# Substitutions in an antibody Fv against a Ktedonobacter MarR family regulator

The target is a MarR family transcriptional regulator from Ktedonobacter.

Target sequence: MTNRQQEILEALRSKRNWTTSTFAKHLGISVAAVSKMFSRLEGQGKIQRIIDPHDRRARVIRVIQE

Starting Fv, numbered sequentially along each chain: VH: QVQLVQSGAEVKKPGASVKVSCKASGYTFTHSVMNWVRQATGQGLEWMGGMVIIVDLKGYAQKFQGRVTMTTNTAISTAYMELSSLRSEDTAVYYCVRKPLRLFSKSDSDWSAPWGQGTLVTVSS VL: QSVLTQPPSASGTPGQRVTISCSGSSSNIGSYDVSWYQQLPGTAPKLLIYSNNKRPSGVPDRFSGSKSGTSASLAIGGLQSEDEADYYCAALDDNETLATVFGGGTRLTVL

Predicted structure:
């Protein structure tokens, strides 16, 4: 993993409730791009999508500790 | 100063490939999206594809799927676009275009989104 | 042809205010910020407006942008002969990963 991927992971750690939509707005890129980014990071074991305990229709990002 | 410098003009025959380079300076190369846009003479701007460099995430316009490949060499802050199976309709000026990722932008000057100077690719038989 | 619709031409005299419209849809302008580019003859396009209404450093304040619903507008006040150029609107689009869609361009003539 590159140092630049760590910068993305650190940004994801800054909140407990990032969604694809809110992170796309934060980065200034499309929702489709973030969805692909999250799927790739999830496939690499770096993040996990979990159900938001405050909104069961929403999934939020958890960064996996290494 | 943010700057994008592209490789020189190319003349190609139909069926060949072309690879255009775009060397970036004045910013952290991986903190942006690099787009490729072309413009035929007297025509408008046509998006070909883009890449979120920090995670090597690419998107290509459907029209160019299968013919376009975008790569980078981050050690020298350079992006590449390769277009294969060239046709006369591919004659155009090809531009690289930087868009900063908002996460890494600290001031309004970081939102300078420069275009490269353009690379004319002429495809003729 | 172009996903975003602009008038093909506009004109004004020095000192006038000119506006250029850009019409899109919910998948682009309705969801994402609008940028505007100026292209002088024989040159690469230059960013005039980002984030709907913000100017990068070095762009005069007589250029302004706005967005409402699925439409955007570029206004040029105090028109000068050097403003004669092609103008393009742009926005992200939901239909493809990282897609940027452009207007067809407006050729501004300063009379």
């Amino acid at each position: 993993m590159t140092n630049r991927q760590q910068e993305i992971l650190e940004a994801l750690r800054s909140k407990r409730n990032w969604t694809t939509s809110t992170f796309a707005k934060h980065l200034g890129i499309s929702v489709a791009a973030v969805s692909k980014m999250f799927s790739r990071l999830e496939g690499q074991g770096k993040i996990q999508r979990i159900i938001d305990p405050h909104d069961r229709r929403a999934r939020v990002i958890r960064v996996i500790q290494e | 100063q943010v700057q994008l410098v592209q490789s020189g003009a190319e003349v190609k025959k139909p069926g060949a490939s072309v690879k255009v380079s775009c060397k970036a300076s004045g910013y952290t190369f991986t903190h942006s999206v690099m787009n490729w846009v072309r413009q035929a003479t007297g025509q408008g701007l046509e998006w070909m594809g883009g890449m979120v460099i920090i995670v090597d995430l690419k998107g290509y316009a459907q029209k160019f799927q299968g013919r376009v490949t975008m790569t980078t060499n981050t050690a020298i802050s350079t992006a590449y676009m390769e277009l294969s199976s060239l046709r006369s309709e591919d004659t155009a000026v090809y531009y690289c275009v930087r868009k900063p990722l908002r996460l890494f932008s600290k001031s309004d000057s970081d939102w300078s989104a420069p275009w490269g100077q353009g690379t004319l690719v002429t495809v003729s038989s | 042809q172009s996903v975003l619709t602009q008038p093909p031409s506009a004109s004004g005299t020095p000192g006038q205010r000119v506006t250029i419209s850009c019409s899109g849809s919910s998948s682009n302008i309705g969801s994402y910020d609008v940028s505007w580019y100026q292209q002088l003859p024989g040159t690469a396009p230059k960013l005039l407006i980002y984030s709907n209404n913000k100017r990068p450093s070095g762009v005069p304040d007589r250029f302004s942008g706005s967005k409402s619903g699925t439409s955007a507008s570029l206004a040029i006040g105090g028109l000068q002969s050097e403003d004669e150029a092609d103008y393009y609107c742009a926005a992200l689009d939901d239909n493809e990963t990282l897609a940027t869609v452009f207007g067809g361009g407006t050729r501004l003539t300063v009379l």

All structures and binding effects described here are computed predictions, not measurements.

## 1. Heavy I54D

Heavy I54D underperforms the starting sequence in silico. In CDR-H2, heavy I54 packs against R4 and I8 of the target's first helix, whereas the aspartate variant cannot be placed with confidence. Although aspartate could pair with arginine, this site probably needs a nonpolar surface against target I8.

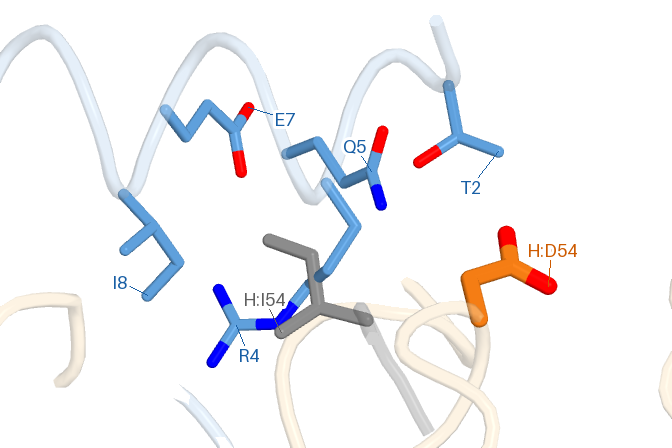
Heavy I54D beside target T2, R4, Q5, E7 and I8, with the old side chain gray, the new one orange and target residues blue. Dashes in these pictures mark polar contacts in a single prediction; the text counts only contacts that most of the models share.

## 2. Heavy F104N

Heavy F104N is favored by the calculation and becomes the parent sequence. The CDR-H3 phenylalanine lies against target E7, while asparagine has no lasting partner. Elsewhere, heavy I53 gains a backbone hydrogen bond to target R4, and heavy V55 and L101 pack on target I8 and L27, respectively. Heavy R102 and L103 lose packing around target H26 and L27. Any benefit seems to come from this rearrangement.

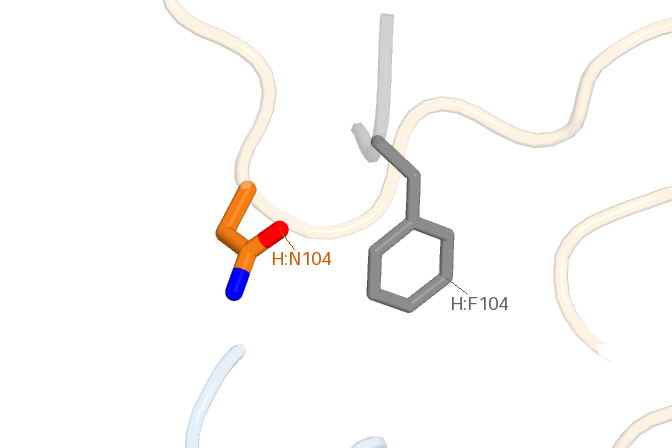
Heavy F104N, with the old binder overlaid on the new pose and no target residue near enough to draw.

## 3. Heavy L101I

The predicted effect of heavy L101I is negative. Leucine at this CDR-H3 position packs on target L27, but isoleucine only grazes target L27 and I29. Both are hydrophobic, so shape is the likely difference: isoleucine branches closer to the backbone.

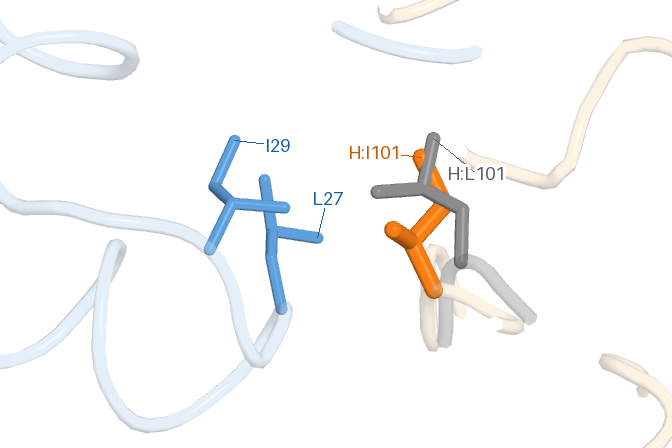
Heavy L101I with target L27 and I29.

## 4. Light D94W

Light D94W is strongly disfavored by the calculation. The CDR-L3 aspartate only brushes target V31 and A32 at the start of a helix, and tryptophan leaves the pose uncertain. There may be too little room for an indole ring.

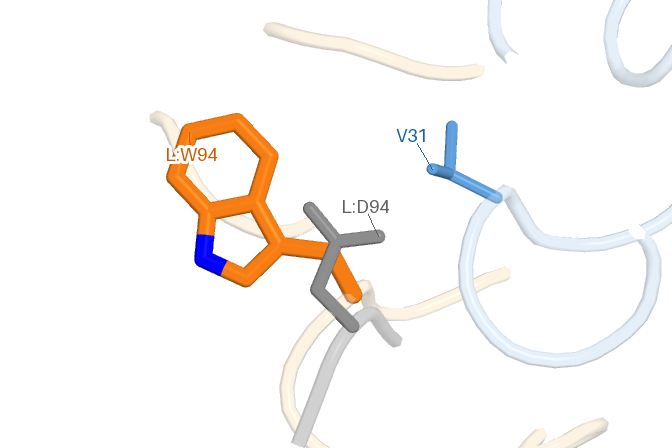
Light D94W with target V31.

## 5. Heavy I53G

Heavy I53G is expected to hurt binding. The backbone hydrogen bond from this CDR-H2 position to target R4 survives, and heavy L103 gains packing on target I8. However, heavy I54 loses its packing on target E7, and heavy V55 on target I8. Glycine may loosen the loop that positions these neighbors.

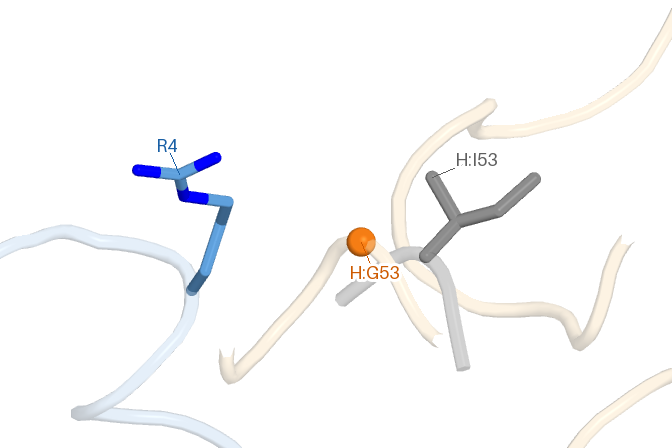
Heavy I53G with target R4.

## 6. Light Y32N + light T97Y

Light Y32N + light T97Y underperforms the parent sequence by a wide margin in silico. Light Y32, in CDR-L1, packs on target S30 and hydrogen-bonds to the target V31 backbone. Light T97, in CDR-L3, packs on target A33 and K36 and hydrogen-bonds to the latter. The variant has no reliable pose. Shortening the tyrosine, enlarging the threonine or both could be responsible.

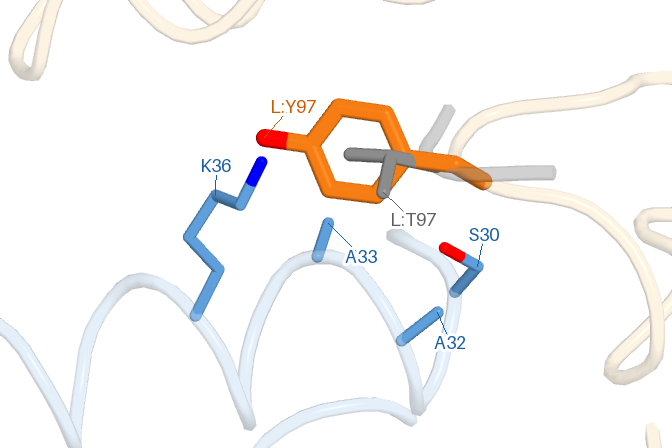
Light T97Y with target S30, A32, A33 and K36.

## 7. Heavy L101F

The calculation disfavors heavy L101F. Where leucine rests on target L27, phenylalanine gives no dependable arrangement of the complex. Together with the isoleucine variant, this suggests that the site selects leucine's size and shape over hydrophobicity alone.

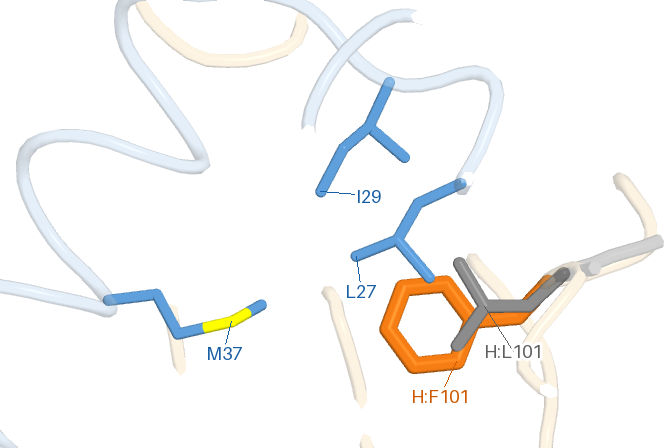
Heavy L101F with target L27, I29 and M37.

## 8. Heavy R102N

Heavy R102N has an essentially neutral predicted effect, and the parent sequence is retained. The CDR-H3 arginine skims target H26 and L27, whereas asparagine packs on the histidine and forms a backbone-to-backbone hydrogen bond with the leucine. Heavy I53 meanwhile loses its bond to target R4, so gains and losses may cancel.

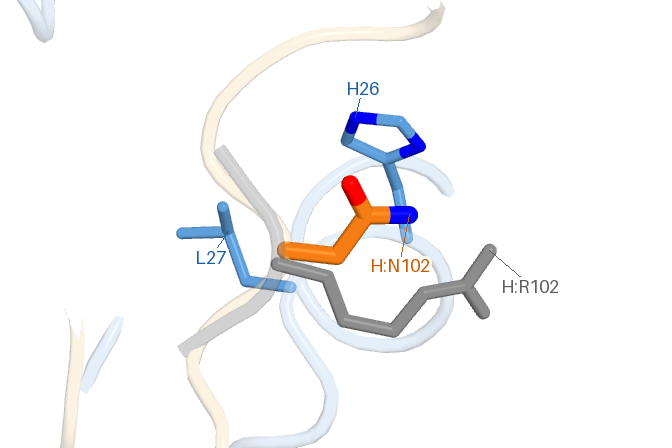
Heavy R102N with target H26 and L27.

## 9. Heavy I54T + light Y32F

For heavy I54T + light Y32F, the predicted effect is strongly negative. In the parent sequence, heavy I54 packs on target R4, E7 and I8, and light Y32 contacts target S30 and V31. The variant's placement is uncertain. Threonine offers less nonpolar surface, and phenylalanine lacks the hydroxyl that presumably bonds to the target V31 backbone. Either could explain the result.

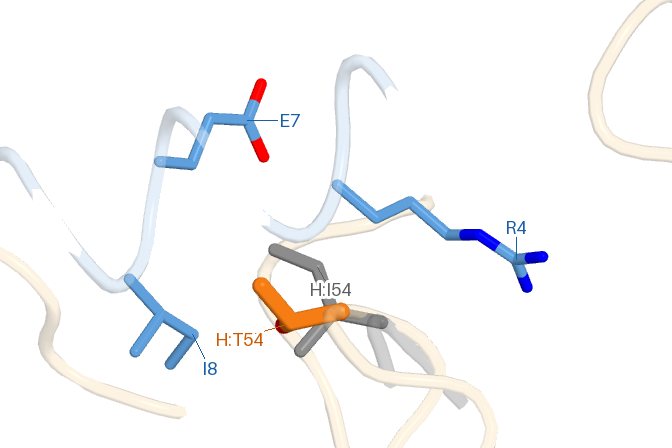
Heavy I54T with target R4, E7 and I8.

## 10. Heavy L103D

Heavy L103D is expected to hurt binding severely. This CDR-H3 leucine makes only glancing contact with target E7, I8, A11, H26 and L27, yet aspartate yields no trustworthy pose. A negative charge is probably costly among nonpolar side chains and close to target E7. A loosely packed position can still restrict chemistry.

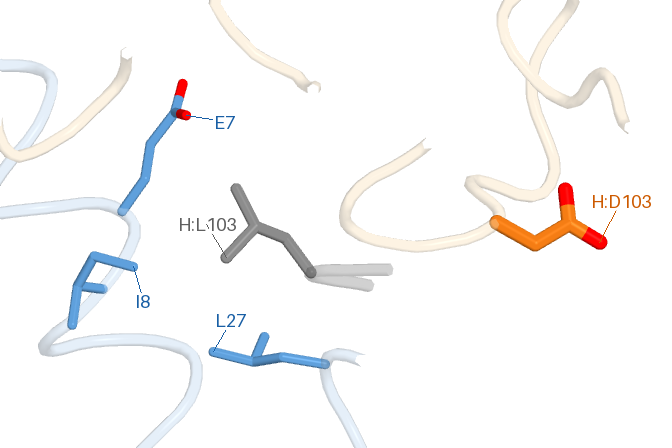
Heavy L103D, overlaid on the parent pose, with target E7, I8 and L27.

## 11. Heavy L57T

In silico, heavy L57T underperforms the parent sequence. The CDR-H2 leucine packs against target A33 and K36, and with threonine the complex is not confidently resolved. A shorter, more polar side chain may be unable to cover this face of the helix.

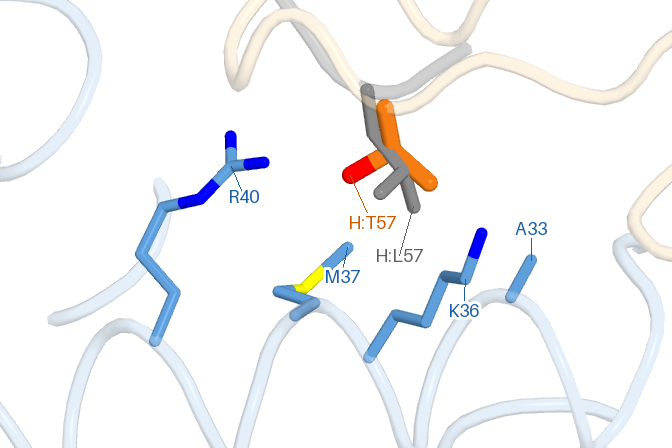
Heavy L57T with target A33, K36, M37 and R40.

## 12. Heavy T30W + heavy L57M

Heavy T30W + heavy L57M outperforms the parent sequence in silico and replaces it. In CDR-H1, tryptophan keeps threonine's packing on target R4 and adds a hydrogen bond to target E7, presumably through its ring NH. Methionine retains leucine's contacts with target A33 and K36 and extends to target M37 and R40, as suits a long, flexible side chain.

These gains apparently outweigh the loss of the heavy I53 bond to target R4, heavy V55 packing on target I8 and the light T97 bond to target K36. Neither substitution can be credited alone.

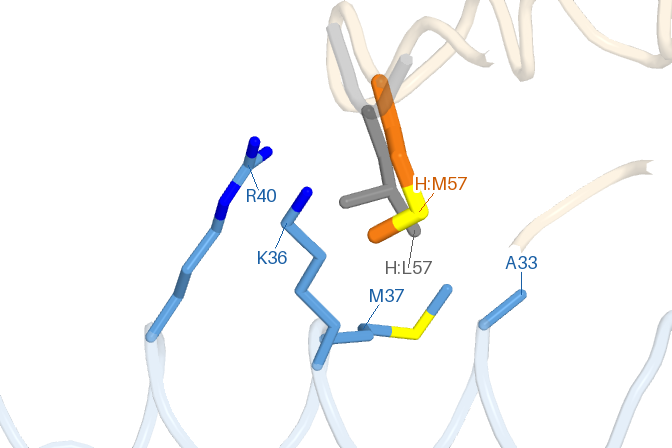
Heavy L57M with target A33, K36, M37 and R40.

## 13. Heavy V52L

The predicted effect of heavy V52L is positive, and it is carried forward. Valine at this CDR-H2 position has no persistent target contact, while the longer leucine reaches I29 in a target loop. Heavy R102 also gains packing on target L27 and hydrogen bonds to the target K25 and H26 backbones, although heavy K99 stops packing on target G28. The added hydrophobic contact may help seat the neighboring CDR-H3.

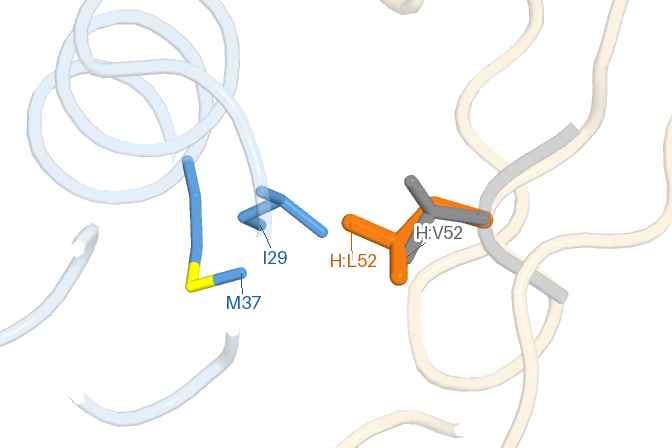
Heavy V52L with target I29 and M37.

## 14. Heavy I53D + heavy D56Y

The calculation disfavors heavy I53D + heavy D56Y. In CDR-H2, heavy I53 and D56 make only marginal contact with target R4 and R40, respectively. The new aspartate forms a backbone hydrogen bond to target R4, the tyrosine packs on that same arginine, and light D33 gains a salt bridge to target K25. However, heavy K99 and R102 lose their hydrogen bonds to the target backbone at G28, K25 and H26. The new contacts may not compensate for this weaker CDR-H3 anchoring.

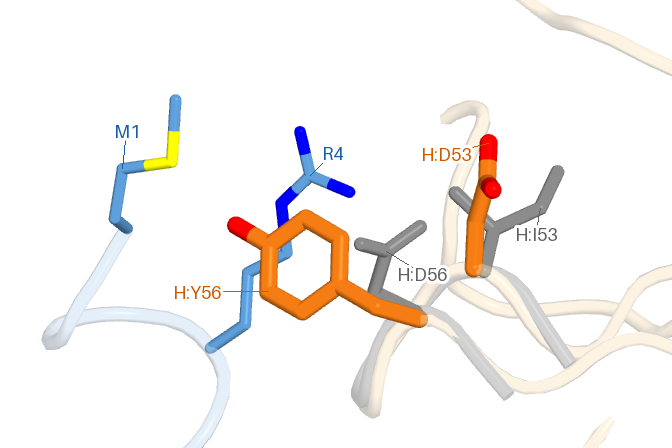
Heavy D56Y and I53D with target M1 and R4.

## 15. Heavy N104F + light D94N

Heavy N104F + light D94N is expected to help binding and is adopted. Heavy N104 only grazes target H26, while the restored phenylalanine again packs on target E7. Light D94 has no stable contact, but asparagine packs on target A32 and hydrogen-bonds to the target V31 and A32 backbones. Its compact amide plausibly fits where tryptophan does not.

Heavy D56 gains a backbone bond to target R40, heavy M57 packs on that residue, and heavy L103 pairs with the target H26 backbone. Heavy L101 loses its packing on target L27, and heavy R102 its bond to target H26. Since F104N is favored earlier, the reversal may depend on context or be carried by light D94N.

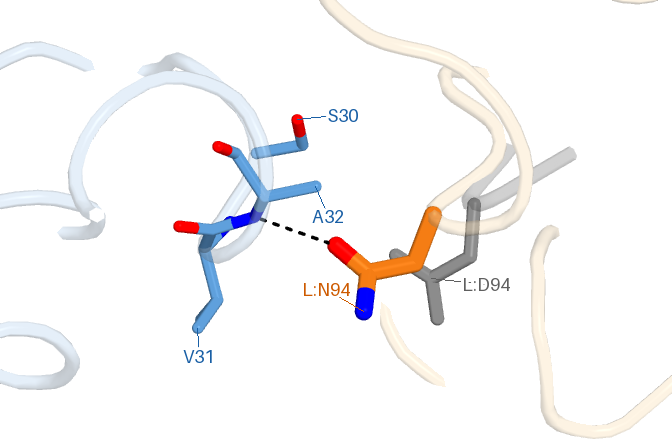
Light D94N with target S30, V31 and A32.

## What the predictions favor against this target

The best design carries heavy T30W + V52L + L57M and light D94N, with heavy F104 restored. It far outperforms the starting sequence in silico, and its interface is modelled with confidence.

Final sequence: VH: QVQLVQSGAEVKKPGASVKVSCKASGYTFWHSVMNWVRQATGQGLEWMGGMLIIVDMKGYAQKFQGRVTMTTNTAISTAYMELSSLRSEDTAVYYCVRKPLRLFSKSDSDWSAPWGQGTLVTVSS VL: QSVLTQPPSASGTPGQRVTISCSGSSSNIGSYDVSWYQQLPGTAPKLLIYSNNKRPSGVPDRFSGSKSGTSASLAIGGLQSEDEADYYCAALDNNETLATVFGGGTRLTVL

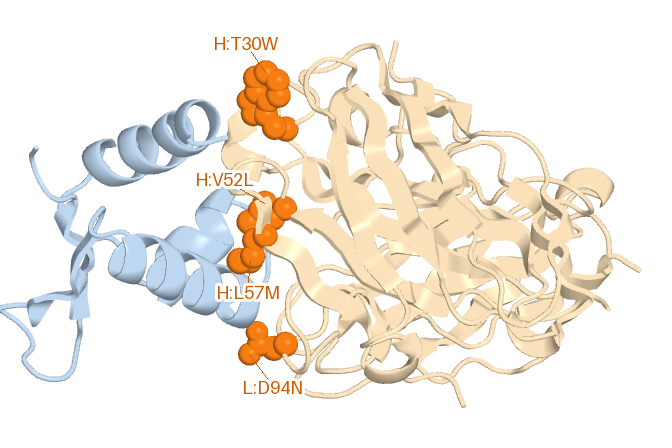
The final complex, with the target pale blue, the binder pale orange and side chains that differ from the start as orange spheres.

Along the target's first helix, the predictions favor nonpolar heavy I54 against R4 and I8, with hydrogen bonds from heavy W30 and H31 to E7. The target helix spanning A33 to R40 suits a long, flexible side chain such as heavy M57, supported by backbone bonds from heavy V55, D56 and K58.

Around target K25 to I29, backbone hydrogen bonds from heavy R102 and L103 anchor CDR-H3. Leucine is preferred at heavy 52, 101 and 103, although the first two are not among the final model's main contacts. At target S30 to A32, the favored combination is light Y32 and N94, both able to hydrogen-bond to the backbone. Heavy 104 has no settled preference.

The calculations argue against aspartate at heavy 54 or 103, glycine at heavy 53, threonine at heavy 57, isoleucine or phenylalanine at heavy 101, and tryptophan at light 94. Replacing light Y32 is also suspect, though it is tested only alongside other substitutions.